# Minibinder variants against an HK97 gp10 family phage protein

The target is an HK97 gp10 family phage protein from Rhodovulum.

Target sequence: MKVELRRFEALQDMLRDLLADGEDALRETARELAEDTAEIARREMKAAAGSAPAGSYPHQQSGRLAESVTATHEPRQSRVGSDEIHGYHLEFGTESMEARPWLVPSFEEATAKAEQTLAAKLQEKIG

Starting binder: SKERIELIEEAIEQLEKQIEESGEKVPPPPRYTKKNIFEFDTNKNNVKQFVIDVLKELLKKLKSQ

In silico complex, binder last:
């Protein structure tokens, strides 16, 4: 067997392993990102004051929106959010109501954590 | 070792070629895609680009030693 053929086979084996490990790392990070976003949104909405200025997390008298925030996971997709329609109106506001975003700022905080860990997950598996 | 560095450089080149030949763009980072919902997808080109990025960081370490 020529040296070039052995080297090509080694490259293909390395790529196969790296792509599998990379997919696992991305999937794990996506799951963590969705879970962290939900936890931050629930925590901040439960802590929000009724007198907070516009743009702050919405105040929850009953906690209905905060309790409705869920993260769900499929093999290649994670999702986070709420089916409550008033959550959309709070996020973007209306003609008569200033926005009180709850999902986007939670996602931004969770993303900062995820960026720190994503490359480490793959580098750890590479060795 | 020089052999390891060369193999990693070839891996990066092959992955970049695979992305280009696929004709599909690397999707943007996860975004607000529906009312009240973020979706985070892992597709083949996201994985390839992620692996490329990590391999480039590994090369920096290996070449700085």
């Amino acid at each position: 067997m020529k040296v070039e053929l052995r080297r090509f086979e080694a490259l293909q084996d390395m790529l196969r392993d790296l792509l599998a490990d990379g997919e696992d790392a991305l999937r794990e990070t996506a799951r963590e990102l969705a879970e962290d976003t939900a936890e931050i949104a629930r925590r901040e909405m439960k802590a929000a004051a009724g007198s907070a200025p516009a743009g702050s997390y919405p105040h929850q008298q009953s906690g209905r929106l905060a309790e409705s925030v869920t993260a769900t996971h499929e093999p290649r997709q994670s999702r986070v959010g709420s089916d409550e329609i008033h959550g959309y109106h709070l996020e973007f506001g209306t003609e008569s109501m200033e926005a009180r975003p709850w999902l986007v700022p939670s996602f931004e905080e969770a993303t900062a954590k995820a960026e720190q860990t994503l490359a480490a997950k793959l580098q750890e598996k590479i060795g | 070792s020089k052999e390891r560095i060369e193999l990693i450089e070839e891996a990066i080149e092959q992955l970049e070629k695979q992305i280009e030949e696929s004709g599909e763009k690397v999707p943007p980072p996860p975004r607000y895609t529906k009312k009240n919902i973020f979706e985070f997808d892992t597709n083949k080109n996201n994985v390839k680009q992620f692996v490329i990025d990590v391999l480039k960081e590994l090369l920096k370490k290996l070449k700085s030693q």

All structures and outcomes here are computed predictions, and none has been checked by experiment.

## Trial 1: F40Y

Binder F40, on strand 2, pairs its backbone with target S78 and rests against A30, L33, A34, V80 and F107. With tyrosine, predicted binding is essentially unchanged, so the starting design remains the baseline. Y40 keeps the same partners, and its hydroxyl finds no hydrogen bond.

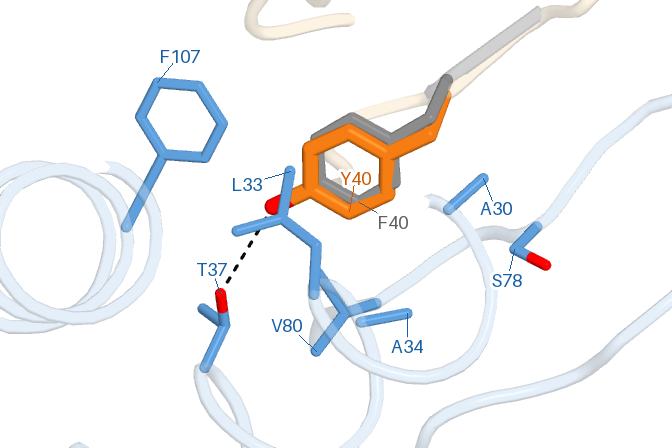
F40Y, with the old side chain in gray, the new one in orange, and target residues including A30, L33, S78 and F107 in blue. In every panel, a dashed line is a polar contact in that particular model; a bond that most other predictions lack is treated as absent in the text.

## Trial 2: N43G

N43 sits in a binder loop with no lasting target contact. Glycine makes predicted binding stronger, and N43G enters the baseline. G43 only grazes target R76, so the gain may come from a loop conformation that glycine adopts more easily.

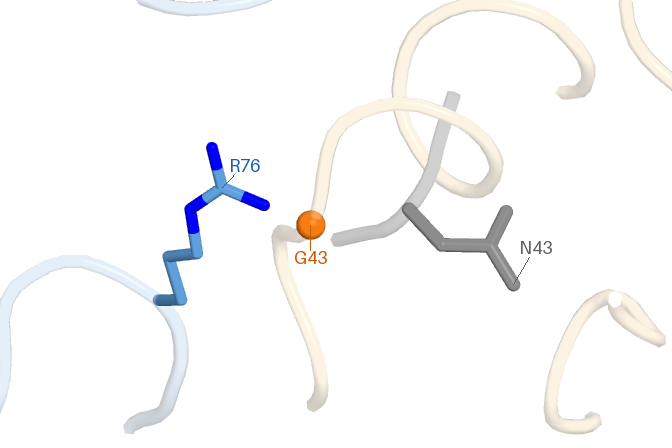
N43G beside target R76.

## Trial 3: A11I

On binder helix 1, A11 lies against target L15. The predicted effect of isoleucine is negative. I11 meets target L11 and L18 instead, and binder Q14 also loses its contact with target L15. The branched side chain probably disturbs a close helical fit.

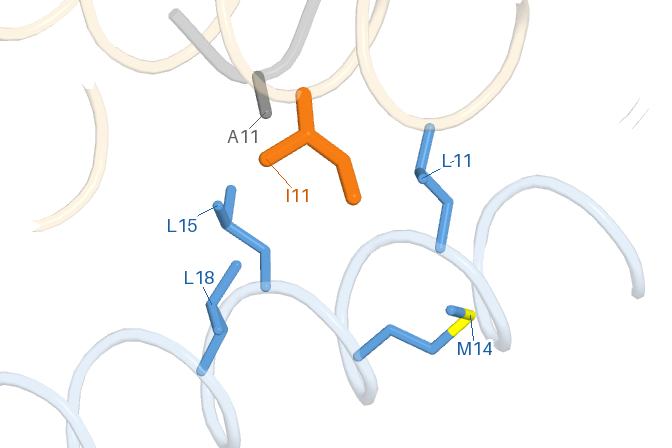
A11I with target L11, M14, L15 and L18.

## Trial 4: F40Y

In the N43G baseline, binder F40 touches target L26, A30 and L33. This time tyrosine gives weaker predicted binding. Y40 retains the backbone bond to target S78 but loses L26, perhaps because a hydroxyl sits awkwardly among nonpolar neighbors.

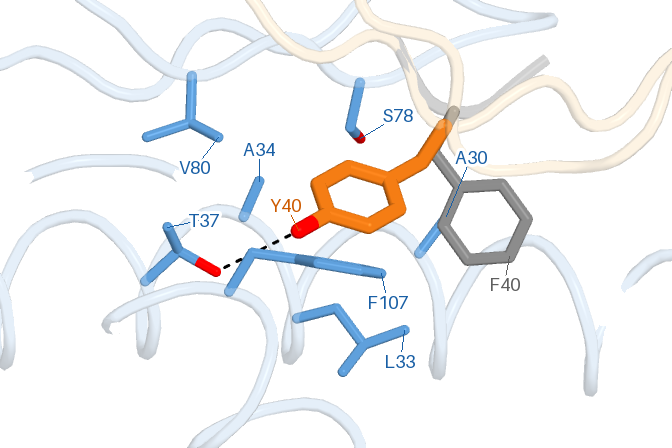
F40Y with target A30, L33, A34, S78 and F107.

## Trial 5: F38Y

Also on strand 2, binder F38 pairs with the backbone of target V80 and contacts L103, V104 and F107. Tyrosine has no clear predicted effect and is not kept. Y38 preserves all these contacts, suggesting that the hydroxyl is accommodated but adds little.

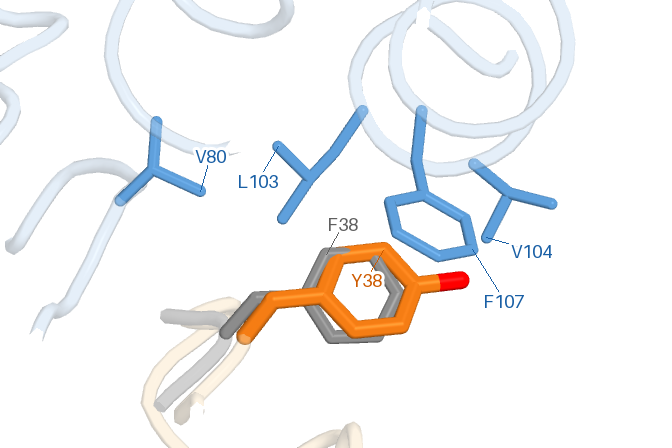
F38Y with target V80, L103, V104 and F107.

## Trial 6: N36Y

Binder N36, on the same strand, pairs with target S82, hydrogen-bonds to the backbones of E84 and Y88, and nestles against G87, Y88 and W102. Predicted binding is much weaker with tyrosine. Y36 loses those bonds and merely brushes target V80, G81 and L103. The site appears to need a compact polar residue.

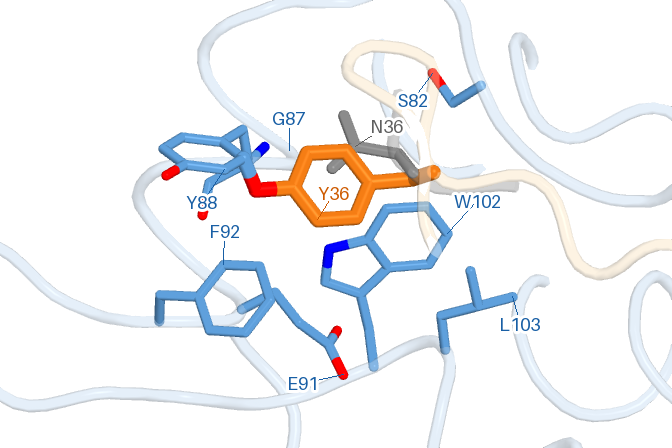
N36Y with target S82, G87, Y88 and W102.

## Trial 7: F38I

Isoleucine replaces binder F38, whose ring meets target L103, V104 and F107. The predicted effect is positive, and F38I joins N43G in the baseline. I38 gives up target V104 but holds L103, F107 and the V80 backbone bond. These contacts do not explain the gain, though isoleucine's preference for strands may contribute.

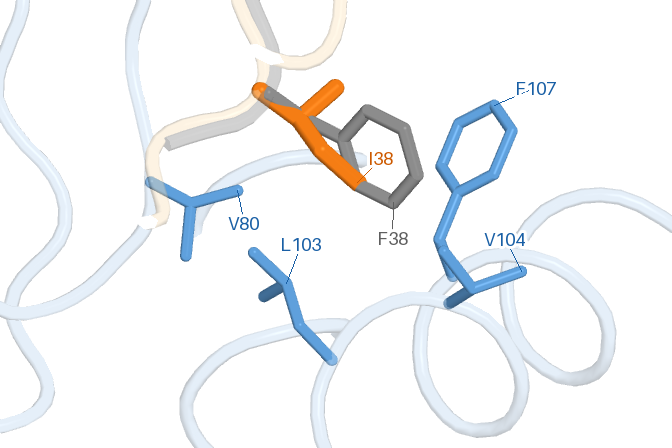
F38I with target V80, L103, V104 and F107.

## Trial 8: F40I

Binder F40 now contacts target A30, L33, A34, S78, V80 and F107. Isoleucine leaves predicted binding about level, and phenylalanine stays. I40 no longer packs against target S78 or V80 but keeps the backbone pairing and the other contacts, so an aromatic ring seems dispensable.

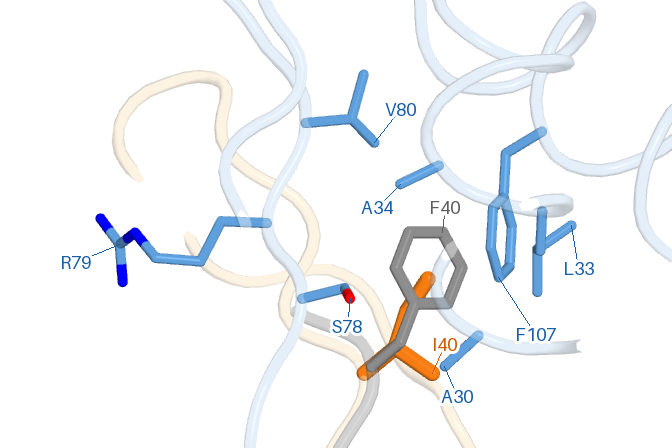
F40I with target A30, L33, A34, V80 and F107.

## Trial 9: L15F

L15 of binder helix 1 leans on target L15 and L19. Phenylalanine has a strongly negative predicted effect. F15 contacts target L18 and L19, the binder shifts position, and binder Q14 loses its hydrogen bond to target Q12. The ring is probably too bulky for the original arrangement.

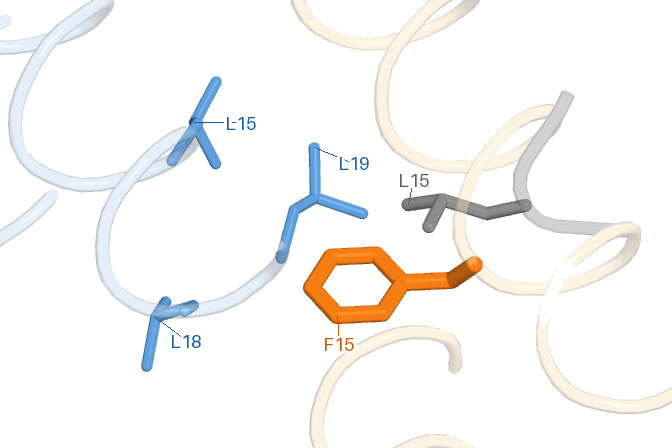
Binder L15F with target L15, L18 and L19.

## Trial 10: F40Y

With N43G/F38I in place, tyrosine again replaces binder F40 among target A30, L33, A34, S78, V80 and F107. Predicted binding comes out weaker. Y40 keeps only target A30, L33 and the S78 backbone bond. This largely nonpolar pocket seems at best to tolerate a hydroxyl, depending on the background.

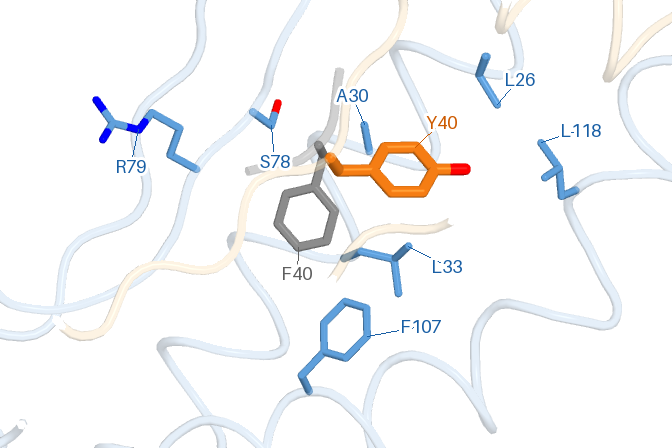
F40Y with target L26, A30, L33, S78 and F107.

## Trial 11: R4W

R4, early in binder helix 1, lightly touches target G127. Tryptophan makes predicted binding far weaker. W4 just skims target M14. Arginine may suit the end of the target chain electrostatically, but such faint contacts hardly account for so large a loss.

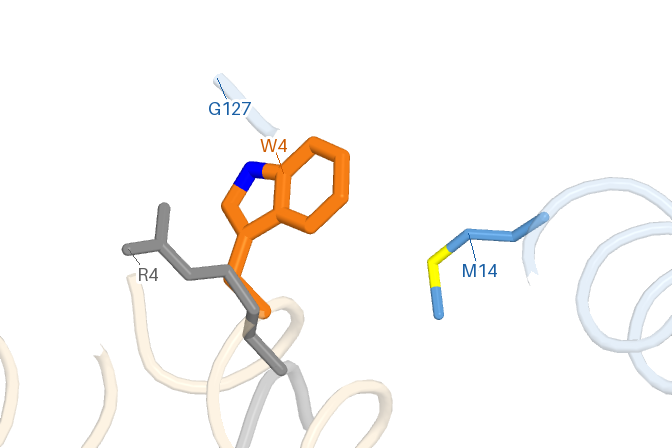
R4W with target M14 and G127.

## Trial 12: T42V

Binder loop residue T42 lies against target L26 and R27 and bonds to the R76 backbone through both its own backbone and its hydroxyl. The predicted effect of valine is neutral, and the baseline stands. V42 preserves the packing and backbone pairing and adds contact with target R76, possibly offsetting the missing hydroxyl.

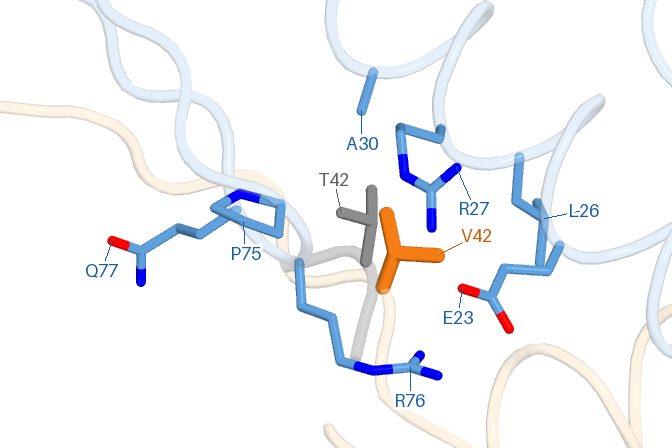
T42V with target L26, R27 and R76.

## Trial 13: D41E

D41, on binder strand 2, hydrogen-bonds to target Q77. Lengthening it to glutamate yields weaker predicted binding. E41 touches Q77 without the bond, and binder Y32 loses target L103. Since the charge is unchanged, side-chain reach is the likelier cause.

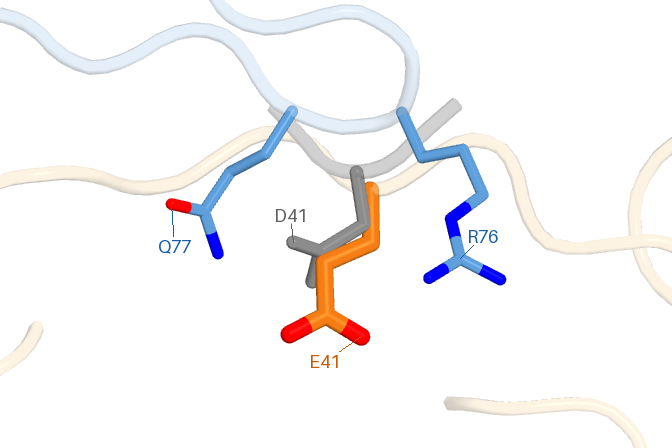
D41E with target R76 and Q77.

## Trial 14: P29F

P29, in a binder loop, has no consistent partner on the target. With phenylalanine, predicted binding is stronger, and the mutation is carried forward. F29 reaches target L26, A30 and L33, adjoining the site of binder F40. Covering more nonpolar surface probably outweighs the loss of the bond between binder D41 and target Q77.

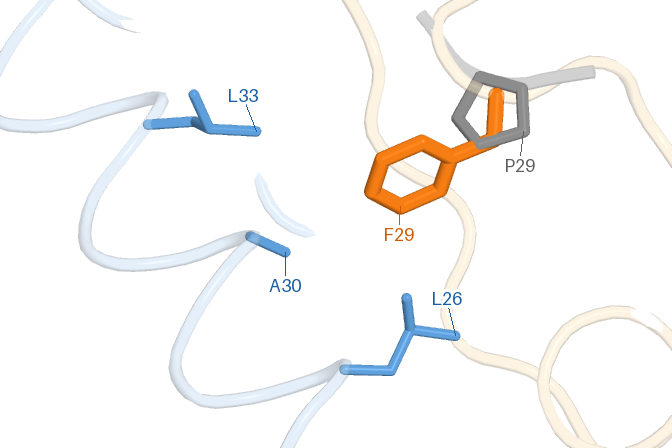
P29F with target L26, A30 and L33.

## Trial 15: N36L

In this baseline, binder N36 pairs with target S82 and touches Y88 and W102. Leucine's predicted effect is sharply negative. L36 contacts target Y88, E91, F92, W102 and L103 but lacks the S82 backbone bond, as Y36 did. Extra packing apparently cannot replace the strand pairing.

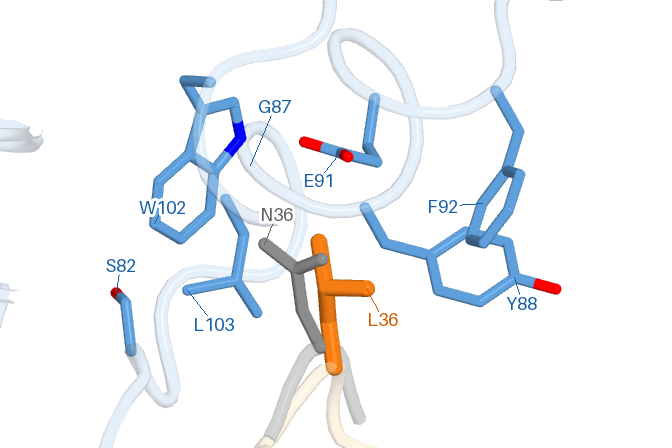
N36L with target S82, Y88, F92 and W102.

## Trial 16: V51W

V51, on binder helix 2, sits against target L18 and L19. Predicted binding becomes much weaker with tryptophan. W51 bonds to the target L18 backbone and reaches G22, but binder A11, F50 and L55 lose target L15, L122 and L18, respectively. The indole probably wedges the helices away from the target.

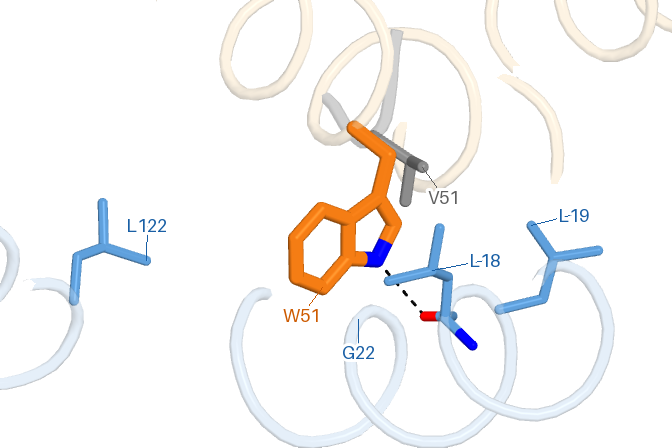
V51W with target L18, L19, G22 and L122.

## Trial 17: I38F

Binder I38, against target L103 and F107, reverts to phenylalanine. Predicted binding scarcely moves, so isoleucine stays. F38 regains target V104, and binder D41 bonds to target Q77 again. Isoleucine's earlier advantage thus seems to depend on the background, which now includes P29F.

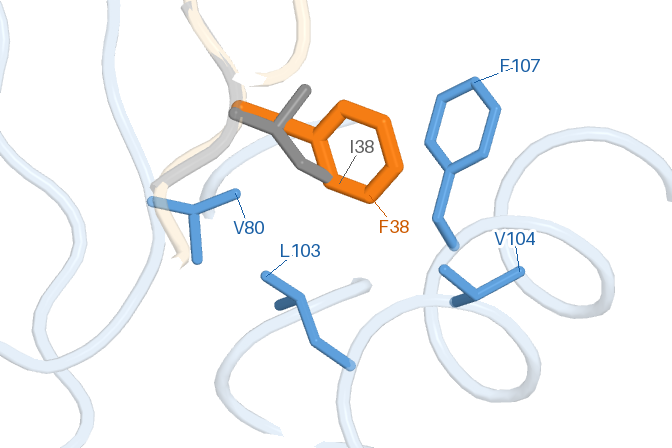
I38F with target V80, L103, V104 and F107.

## Trial 18: Y32L

Y32, on binder strand 1, contacts target V104 and F107. Leucine makes no appreciable difference to predicted binding and is not adopted. L32 only brushes target F92, L103 and V104, while binder N36 trades target W102 and the S82 bond for E91 and F92. Losing that bond therefore may not fully explain the penalties at position 36.

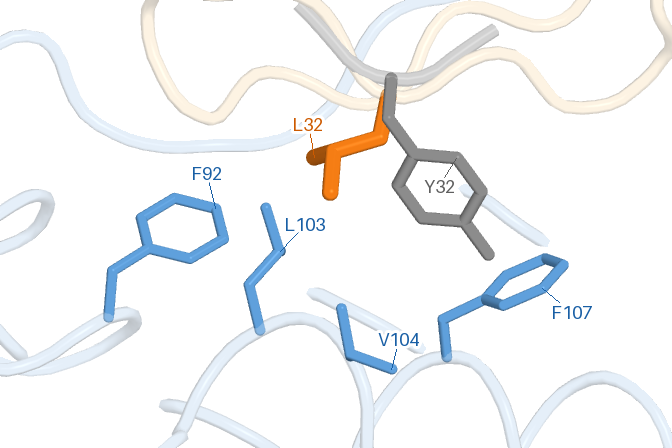
Y32L with target F92, L103, V104 and F107.

## The best design and what the target wants

The best design carries P29F/F38I/N43G. Its predicted binding is much stronger than that of the starting binder, and its interface is modelled with confidence.

Final binder: SKERIELIEEAIEQLEKQIEESGEKVPPFPRYTKKNIIEFDTGKNNVKQFVIDVLKELLKKLKSQ

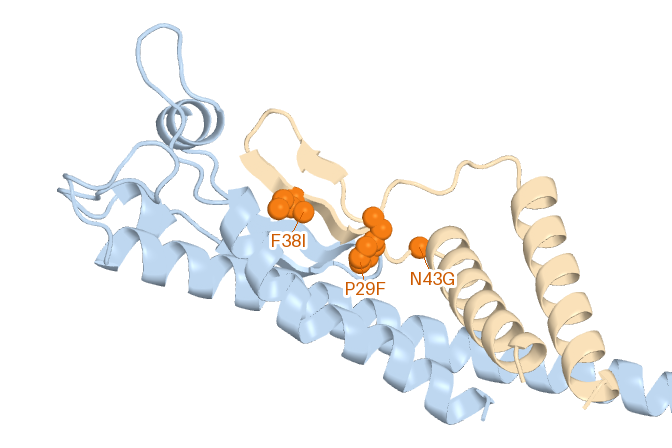
The final complex, with the target in pale blue, the binder in pale orange and P29F/F38I/N43G as orange spheres.

The predictions favor a binder that pairs the backbones of residues 36, 38, 40 and 42 with target S82, V80, S78 and R76. Along this binder stretch, they prefer compact, polar asparagine at 36, a hydrophobic isoleucine or phenylalanine at 38 and 40, aspartate over glutamate at 41, threonine or valine at 42, and glycine at 43. Phenylalanine at binder position 29 extends the packing across target L26, A30 and L33.

On the binder's helices, the modest side chains of A11, L15 and V51 suit the surface formed by target L15, L18 and L19, and arginine is favored over tryptophan at binder position 4. The predictions argue against added bulk at these helical sites, tyrosine or leucine at 36, and a hydroxyl on the ring at 40.